The target was a bacterial nucleotidyltransferase domain-containing protein.

Target sequence: MIGLSQKELEILKEVFKKFDNIKEVILFGSRALGKHRPSSDIDLAIKGNVDINTLSKLKFTLEEDTNLPYFFDVVIYDNLDNLELKKHIDEFGKRIL

Starting antibody Fv, numbered sequentially along each chain: VH: QVQLLESGAVLARPGTSVKISCKASGFTSKHPIMHWVKQRPGQGLEWIGGNKVGNGVTMYDPKFQGRVTITADTSTSTVFMELSSLRSEDTAVYYCARQERNALAYWGQGTLVTVSS VL: DIQMTQSPSSLSASVGDRVTITCKASQDVYNILSWYQQKPEKAPKSLIYYADKLEDGVPSRFSGSGSGTDYTLTISSLQPEDFATYYCLQLYSTPLTFGGGTKVEIK

In silico complex, binder last:
């Protein structure tokens, strides 16, 4: 229901494994709600010992070093000030790592 | 040496379509993210859309959704942009650009499209 | 959509001046912001990526700084070839959005 094939999910997980400082990855946004279009961005929240450098390297790896046909919006969960976004991630997010 | 080479200037009439091309050479990556950027005379830069070459998935700015089609031909390393139902405000220079390290690192020289009545 | 507010829209400066250009994003762009230089009738040229990383071949008088929503391009000692229009671009989220540009002119 999140619009990703099993093969695509495996590619994502292989990328995440390269980052030993990422403990959790949560898919959120329209794909978590089942309201996405095929071309919708993939929204990811990351948890762990992560910072801006982790975020930028993850986004670069996903978008430029794989053949995945998506753009990715990555947030660091613990850095979020937006309470509505945190609530959405907590209530509707789907853990994929 | 790396290069993005765009097709030549176009003079078009309102209501018609134009298709412009951007050929990449000298790059080693086969699956770049390629972008199109519009600049009206004397105006700023405006993102139109992007395409991850090799899988055909394209993202567009909503302002262009429905009139622009971005495609790619991996066998020729060429990306295309087709703009339909041309209007006078479509008169602009259109740049292709290649994304690297989350920046538009390489740019074509631009294609002038002039829409005249 | 993320709005990029670039200021000033234009400025006049002399050779040797320190020039500062700012971009403010409507939300955090996580340093996924780049700066471009464009001269009349030419394609833009990439100067800075990841907010503060200098592209190869770009003179060290150019620097980028900032985080969160506030980003700055600085030219420490303006040279004659630096009179151009400068743009920021956020690449964090689609649609990608440019700042409105800053035209740097000879005083």
């Amino acid at each position: 229901m999140i619009g990703l094939s099993q093969k695509e999910l495996e590619i994502l997980k292989e990328v995440f494994k390269k980052f030993d400082n990422i403990k959790e990855v949560i898919l959120f946004g329209s794909r978590a709600l089942g309201k996405h279009r095929p071309s919708s961005d993939i929204d990811l929240a990351i948890k762990g010992n992560v910072d801006i450098n982790t975020l930028s390297k993850l986004k670069f790896t996903l978008e430029e070093d794989t053949n995945l046909p998506y753009f990715f919006d990555v947030v660091i969960y613990d850095n979020l000030d937006n309470l509505e976004l945190k609530k959405h991630i907590d209530e509707f997010g789907k853990r994929i790592l | 040496q790396v290069q993005l080479l765009e097709s030549g200037a176009v003079l078009a009439r309102p209501g018609t379509s134009v298709k412009i091309s951007c050929k990449a050479s000298g790059f080693t990556s086969k699956h770049p993210i390629m972008h199109w950027v519009k600049q009206r005379p004397g105006q700023g830069l405006e993102w139109i859309g992007g395409n991850k070459v090799g899988n055909g998935v394209t993202m567009y700015d909503p302002k262009f959704q429905g009139r622009v089609t971005i495609t790619a031909d991996t066998s020729t390393s060429t990306v295309f942009m087709e703009l339909s139902s041309l209007r006078s405000e479509d008169t602009a220079v259109y740049y292709c650009a290649r994304q690297e390290r989350n920046a538009l690192a390489y740019w074509g020289q631009g294609t002038l499209v002039t829409v005249s009545s | 959509d993320i709005q990029m507010t670039q200021s000033p829209s234009s400025l006049s400066a002399s050779v040797g001046d320190r020039v500062t250009i700012t971009c403010k994003a409507s939300q955090d762009v996580y340093n996924i912001l780049s700066w471009y230089q464009q001269k009349p009738e030419k394609a833009p040229k990439s100067l800075i990526y990841y907010a503060d990383k200098l592209e190869d071949g770009v003179p060290s008088r150019f620097s980028g700084s900032g985080s969160g929503t506030d980003y700055t391009l600085t030219i420490s000692s303006l040279q004659p070839e630096d009179f151009a229009t400068y743009y920021c671009l956020q690449l964090y989220s689609t649609p990608l959005t440019f700042g409105g540009g800053t035209k740097v002119e000879i005083k």

All structures and binding effects described here were computed, and none was measured.

The first mutant combined heavy-chain Met59 to Phe with light-chain Thr94 to Tyr, and was predicted to bind worse than the starting design. Met59 had rested against target Ser39 and Phe71, while Thr94 touched the same Phe71 and hydrogen-bonded to target Asp41. Two added rings may have crowded this shared site, but the mutant could not be placed reliably. The starting sequence remained the working design.

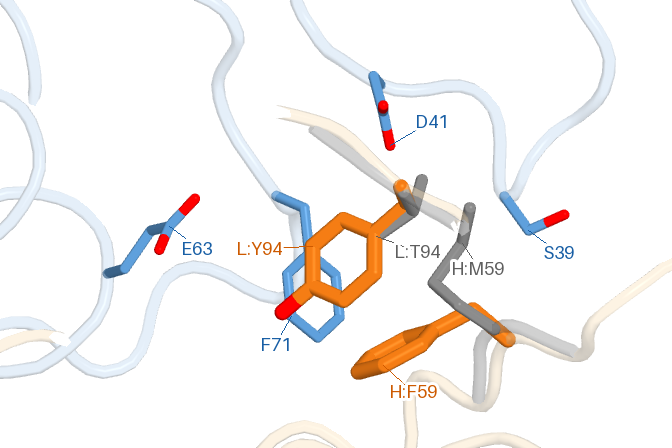
Light-chain Thr94 to Tyr and heavy-chain Met59 to Phe, overlaid on the earlier pose near target Ser39, Asp41 and Phe71, with old side chains gray, new ones orange and target residues blue. Dashes in these pictures mark polar contacts in a single prediction; the text follows the consensus of the predictions, so the two can differ.

Light-chain Asn31 to Val with Ile32 to Lys was computed to reduce affinity and was set aside. In the first light-chain loop, Asn31 had lain against target Ile52, and Ile32 against target Lys59. A lysine facing another lysine could be repelled, although no dependable structure emerged to show this.

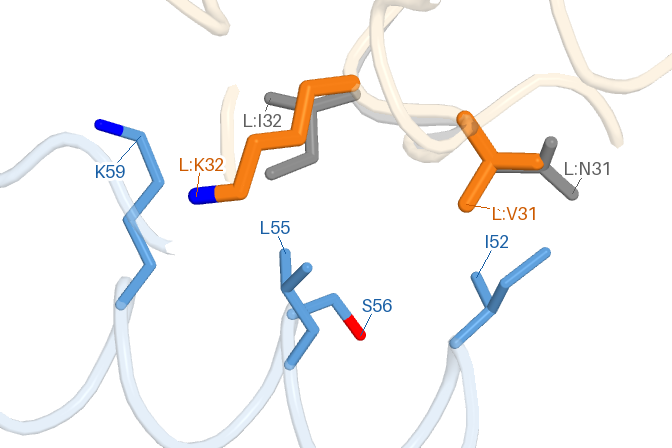
Light-chain Ile32 to Lys and Asn31 to Val, overlaid on the earlier pose beside target Ile52, Leu55 and Lys59.

Heavy-chain Val57 to Ala with light-chain Tyr30 to Trp appeared in the predictions to boost binding greatly. Alanine preserved the contact with target Pro69. Whereas Tyr30 had reached only target Leu55, tryptophan also covered Val75, Ile76, Asn79 and Leu80. A broad indole ring suits such a largely nonpolar patch, though the two substitutions were not tested separately. Both entered the working design.

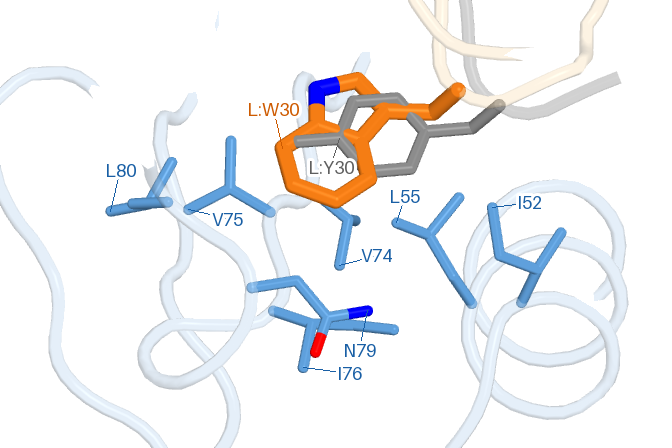
Light-chain Tyr30 to Trp among target Leu55, Val75, Ile76, Asn79 and Leu80.

Relative to this working design, light-chain Trp30 to Tyr with Tyr92 to Thr was expected to bind worse. The smaller ring at position 30 gave up target Asn79 and Leu80. In the third light-chain loop, Thr92 kept a backbone hydrogen bond to target Lys59 but lost the tyrosine's contacts with target Asp73 and Val74. Neighboring Ser93 also lost its hydrogen bond to that aspartate. Neither substitution was kept.

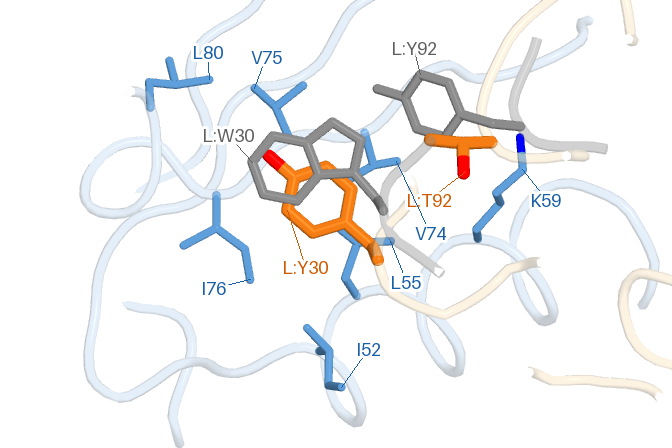
Light-chain Trp30 to Tyr and Tyr92 to Thr near target Leu55, Lys59, Val74 and Leu80.

Light-chain Tyr50 to Phe with Tyr92 to Ile was predicted to be roughly neutral for affinity, and the working design stood. Phe50 added target Ile52 and Asn53 to the existing contact with Ser56. Ile92 retained the backbone bond to target Lys59 while releasing Asp73 and Val74, and the third heavy-chain loop gained contacts. Either gains offset losses, or the contacts of the Tyr92 ring mattered little.

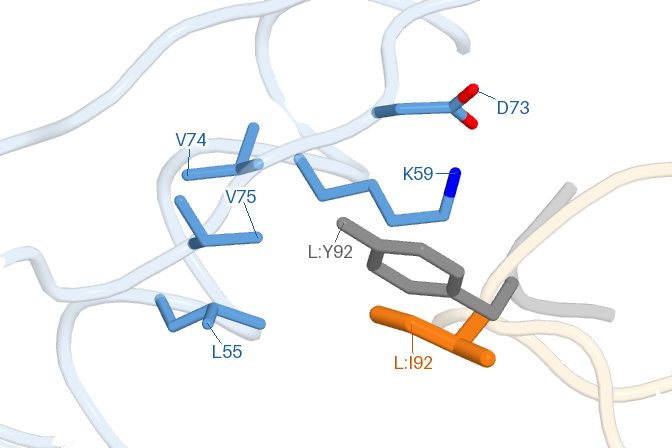
Light-chain Tyr92 to Ile beside target Lys59, Asp73 and Val74.

Heavy-chain Lys52 to Phe, Ala57 to Lys and Gln99 to Glu together appeared to compromise modelled binding severely and were discarded. Lys52 had hydrogen-bonded to the backbone of target Glu63, Thr66 and Leu68, which phenylalanine's side chain cannot do. Ala57 had touched target Pro69. Gln99 had bonded to target Glu64, where a glutamate would bring like charges together. Without a credible pose, these explanations remained conjectures.

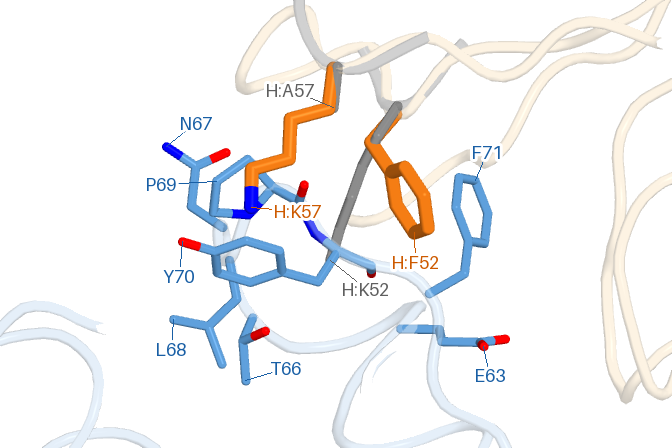
Heavy-chain Lys52 to Phe and Ala57 to Lys, overlaid on the earlier pose along target Glu63, Thr66, Leu68 and Pro69.

A mutant carrying light-chain Ile32 to Val, Tyr92 to His and Ser93 to Ala was predicted to bind far worse than the working design, which was retained. Ile32 had spanned target Leu55, Ser56 and Lys59, Tyr92 had engaged target Lys59, Asp73 and Val74, and Ser93 had bonded to that aspartate. Valine shortened one side chain and alanine removed a hydroxyl, but the uncertain structure left the cause unresolved.

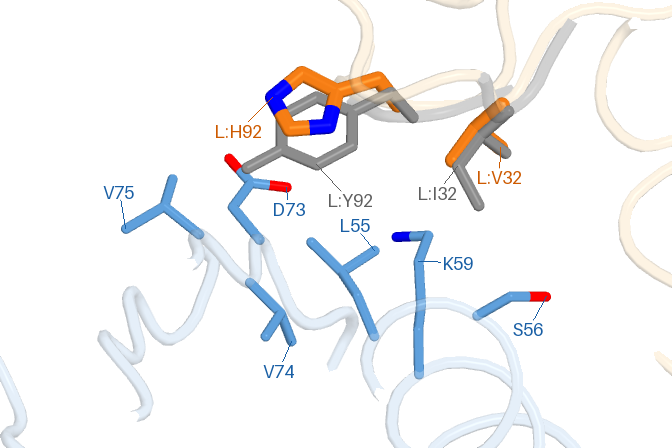
Light-chain Tyr92 to His and Ile32 to Val, overlaid on the earlier pose near target Leu55, Lys59, Asp73 and Val74.

Light-chain Trp30 to Ile, Asn31 to Leu and Ile32 to Gln were together computed to reduce affinity sharply and were dropped. The original trio had covered the target helix from Ile52 to Lys59 and the adjoining nonpolar patch. No trustworthy pose was obtained, but removing the large ring and making position 32 polar may have weakened that packing.

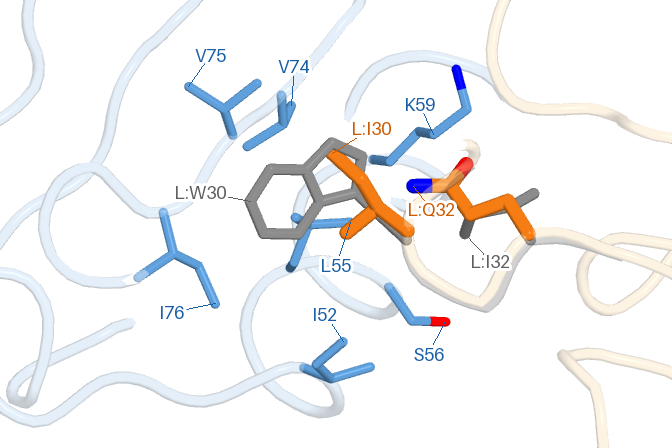
Light-chain Trp30 to Ile and Ile32 to Gln, overlaid on the earlier pose by target Ile52, Leu55, Lys59 and Ile76.

Light-chain Leu91 to Asn appeared to improve predicted binding greatly and joined the working design. Both side chains only grazed target Lys59, so direct contacts did not explain the gain. Heavy-chain Gln99 newly packed against target Glu64, and heavy-chain Arg101 against target Phe60. The smaller, polar residue may have let the neighboring loops settle differently.

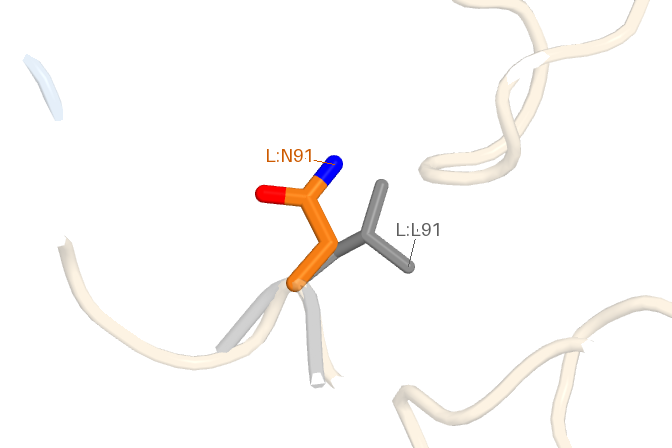
Light-chain Leu91 to Asn, with no target residue near enough to be drawn.

Compared with the updated design, heavy-chain Asn55 to Phe with light-chain Ile32 to Val was expected to bind far worse. Asn55 had hydrogen-bonded to target Asn67 and the backbone of Leu68, whereas phenylalanine merely lay against target Asn67 and Pro69. Heavy-chain His31 also lost its hold on that loop. Val32 kept target Lys59 but no longer reached Leu55 or Ser56. Either substitution could have been costly, and neither was retained.

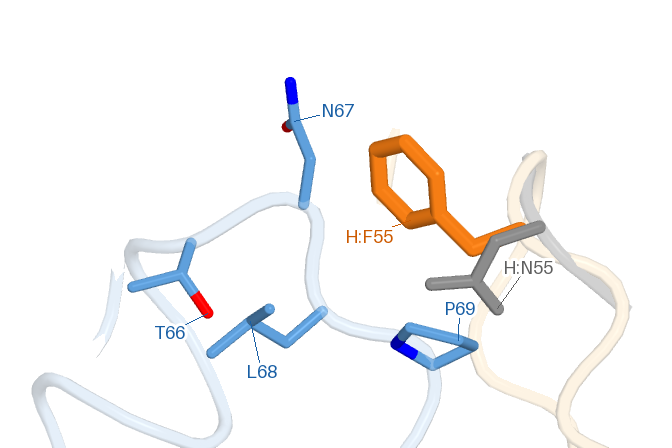
Heavy-chain Asn55 to Phe against target Asn67, Leu68 and Pro69.

Heavy-chain His31 to Tyr with Arg101 to Asn was predicted to enhance affinity. Tyr31 surrendered a hydrogen bond to target Asn67 but extended its packing from Thr66 and Asn67 to Glu64 and Asp65, as a longer aromatic side chain could. Asn101 lost the contact with target Phe60 while keeping the backbone bond to Glu64, suggesting that the arginine side chain was dispensable. The pair was carried forward.

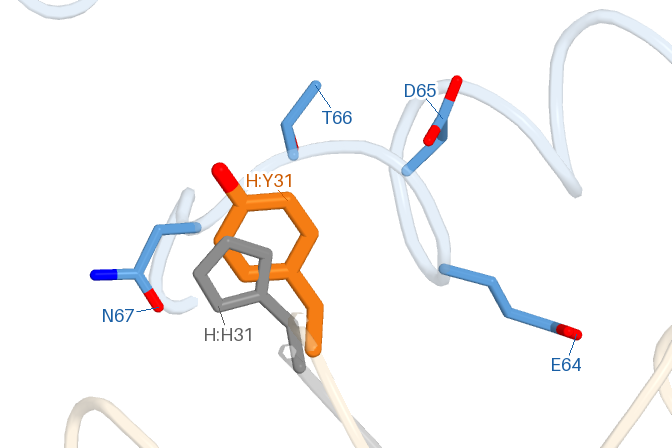
Heavy-chain His31 to Tyr alongside target Glu64, Asp65, Thr66 and Asn67.

Heavy-chain Asn102 to Ser, combined with light-chain Trp30 to Tyr and Tyr92 to Gly, appeared to impair modelled binding and was not adopted. Ser102 kept its backbone bond to target Glu64 but lost the side-chain bonds to Glu63 and Glu64. Tyr30 covered only target Leu55 and Val75, and Gly92 made almost no contact. New hydrogen bonds elsewhere, including one from the backbone of light-chain Asn91 to target Lys59, apparently did not compensate.

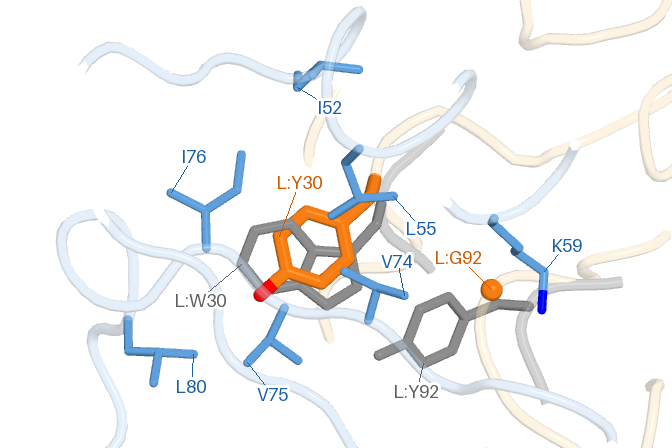
Light-chain Trp30 to Tyr and Tyr92 to Gly near target Leu55, Lys59, Val75 and Ile76.

Relative to the working design, light-chain Trp30 to Val alone was predicted to bind far worse. Valine still touched target Ile52 and Leu55 but fell short of Val75, Ile76, Asn79 and Leu80, and light-chain Ile32 and Tyr92 also lost some packing. This single substitution suggested that nonpolar character was insufficient without the reach of a large ring. Tryptophan stayed.

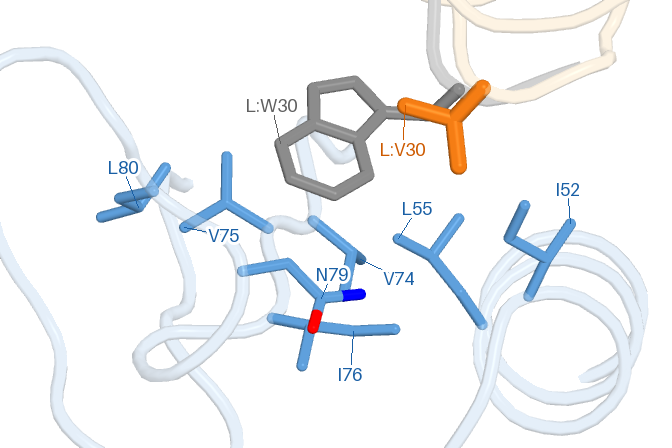
Light-chain Trp30 to Val facing target Ile52, Leu55, Val75, Ile76, Asn79 and Leu80.

Heavy-chain Gly54 to Asp with light-chain Tyr92 to Ser and Thr94 to Ser was computed to enhance affinity. Asp54, like the glycine, scarcely met target Asn67. Ser92 retained only the backbone bond to target Lys59, while light-chain Ser93 and Ser94 lacked the former bonds to target Asp73 and Asp41. The gains lay elsewhere: heavy-chain Lys30 formed a salt bridge with target Asp65, and heavy-chain Lys52 bonded to the backbone of target Tyr70. A slight reseating of the antibody was plausible, but no single substitution could be credited. All three entered the working design.

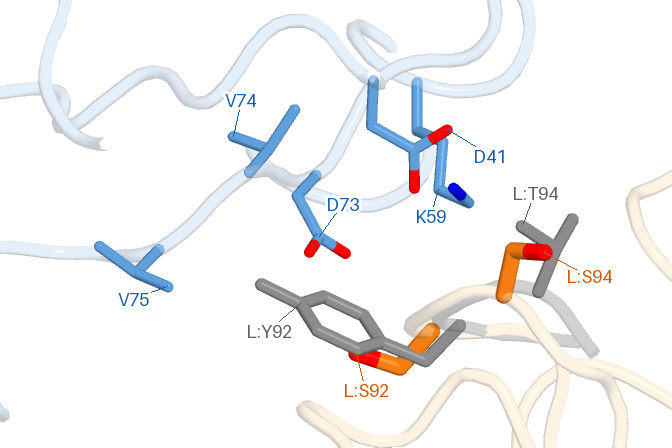
Light-chain Tyr92 to Ser and Thr94 to Ser near target Asp41, Lys59 and Asp73.

Heavy-chain Gln99 to Asn with light-chain Ser92 to Lys appeared to compromise predicted binding and was set aside. The shorter Asn99 still bonded to target Glu64 but no longer packed against it. Lys92 traded the backbone bond to target Lys59 for a salt bridge with target Asp73. Meanwhile, heavy-chain Lys30 lost its salt bridge, and heavy-chain Asn102 lost a bond to target Glu64. The new charge pair seemingly did not repay these losses.

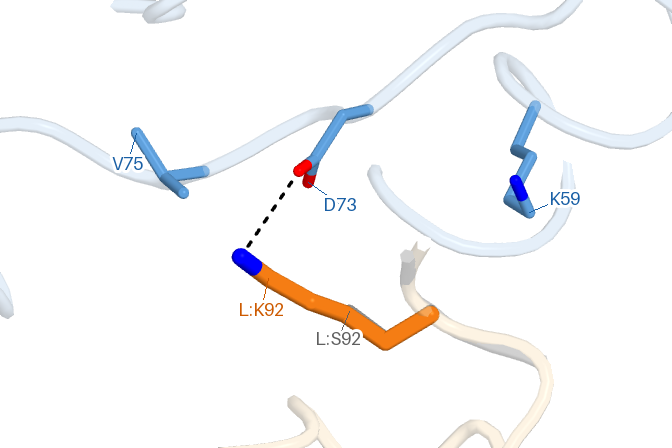
Light-chain Ser92 to Lys near target Lys59, Asp73 and Val75.

The best design therefore carried heavy-chain Tyr31, Asp54, Ala57 and Asn101 with light-chain Trp30, Asn91, Ser92 and Ser94. It had a confidently modelled interface and was predicted to bind far better than the starting antibody.

Final sequence: VH: QVQLLESGAVLARPGTSVKISCKASGFTSKYPIMHWVKQRPGQGLEWIGGNKVDNGATMYDPKFQGRVTITADTSTSTVFMELSSLRSEDTAVYYCARQENNALAYWGQGTLVTVSS VL: DIQMTQSPSSLSASVGDRVTITCKASQDVWNILSWYQQKPEKAPKSLIYYADKLEDGVPSRFSGSGSGTDYTLTISSLQPEDFATYYCLQNSSSPLTFGGGTKVEIK

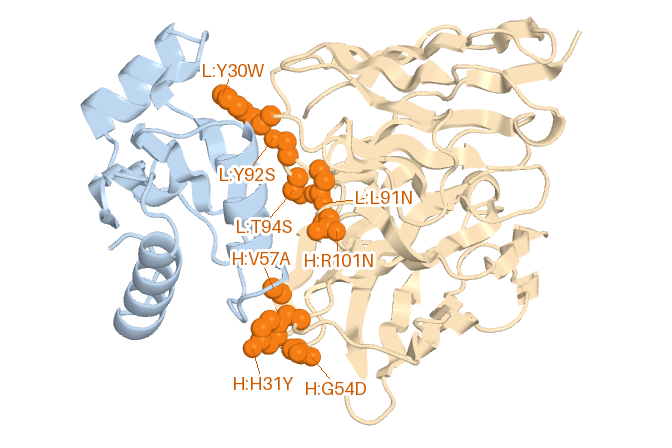
The final complex, with the target pale blue, the antibody pale orange and the side chains that differ from the start as orange spheres.

On the light-chain side, the predictions favored tryptophan at position 30, spread across target Ile52, Leu55, Val75, Ile76, Asn79 and Leu80, with isoleucine at position 32 against the target helix. Every mutant that replaced either was predicted to bind worse, although only Trp30 was tested alone. Asparagine was preferred to leucine at position 91. Position 92 did not need a ring, and in the best design both 91 and 92 held target Lys59 through backbone bonds.

On the heavy-chain side, the predictions favored polar partners for the target stretch from Glu63 to Tyr70: Lys52 and Asn55 for its backbone, Gln99 and Asn102 for its glutamates, and Lys30 for Asp65. Tyr31 lay along this stretch, while Ile33 and Met59 packed against target Phe71. On the evidence of combined substitutions, the predictions discouraged replacing hydrogen-bond donors with phenylalanine, adding bulk around target Phe71, and placing like charges opposite target Lys59 or Glu64.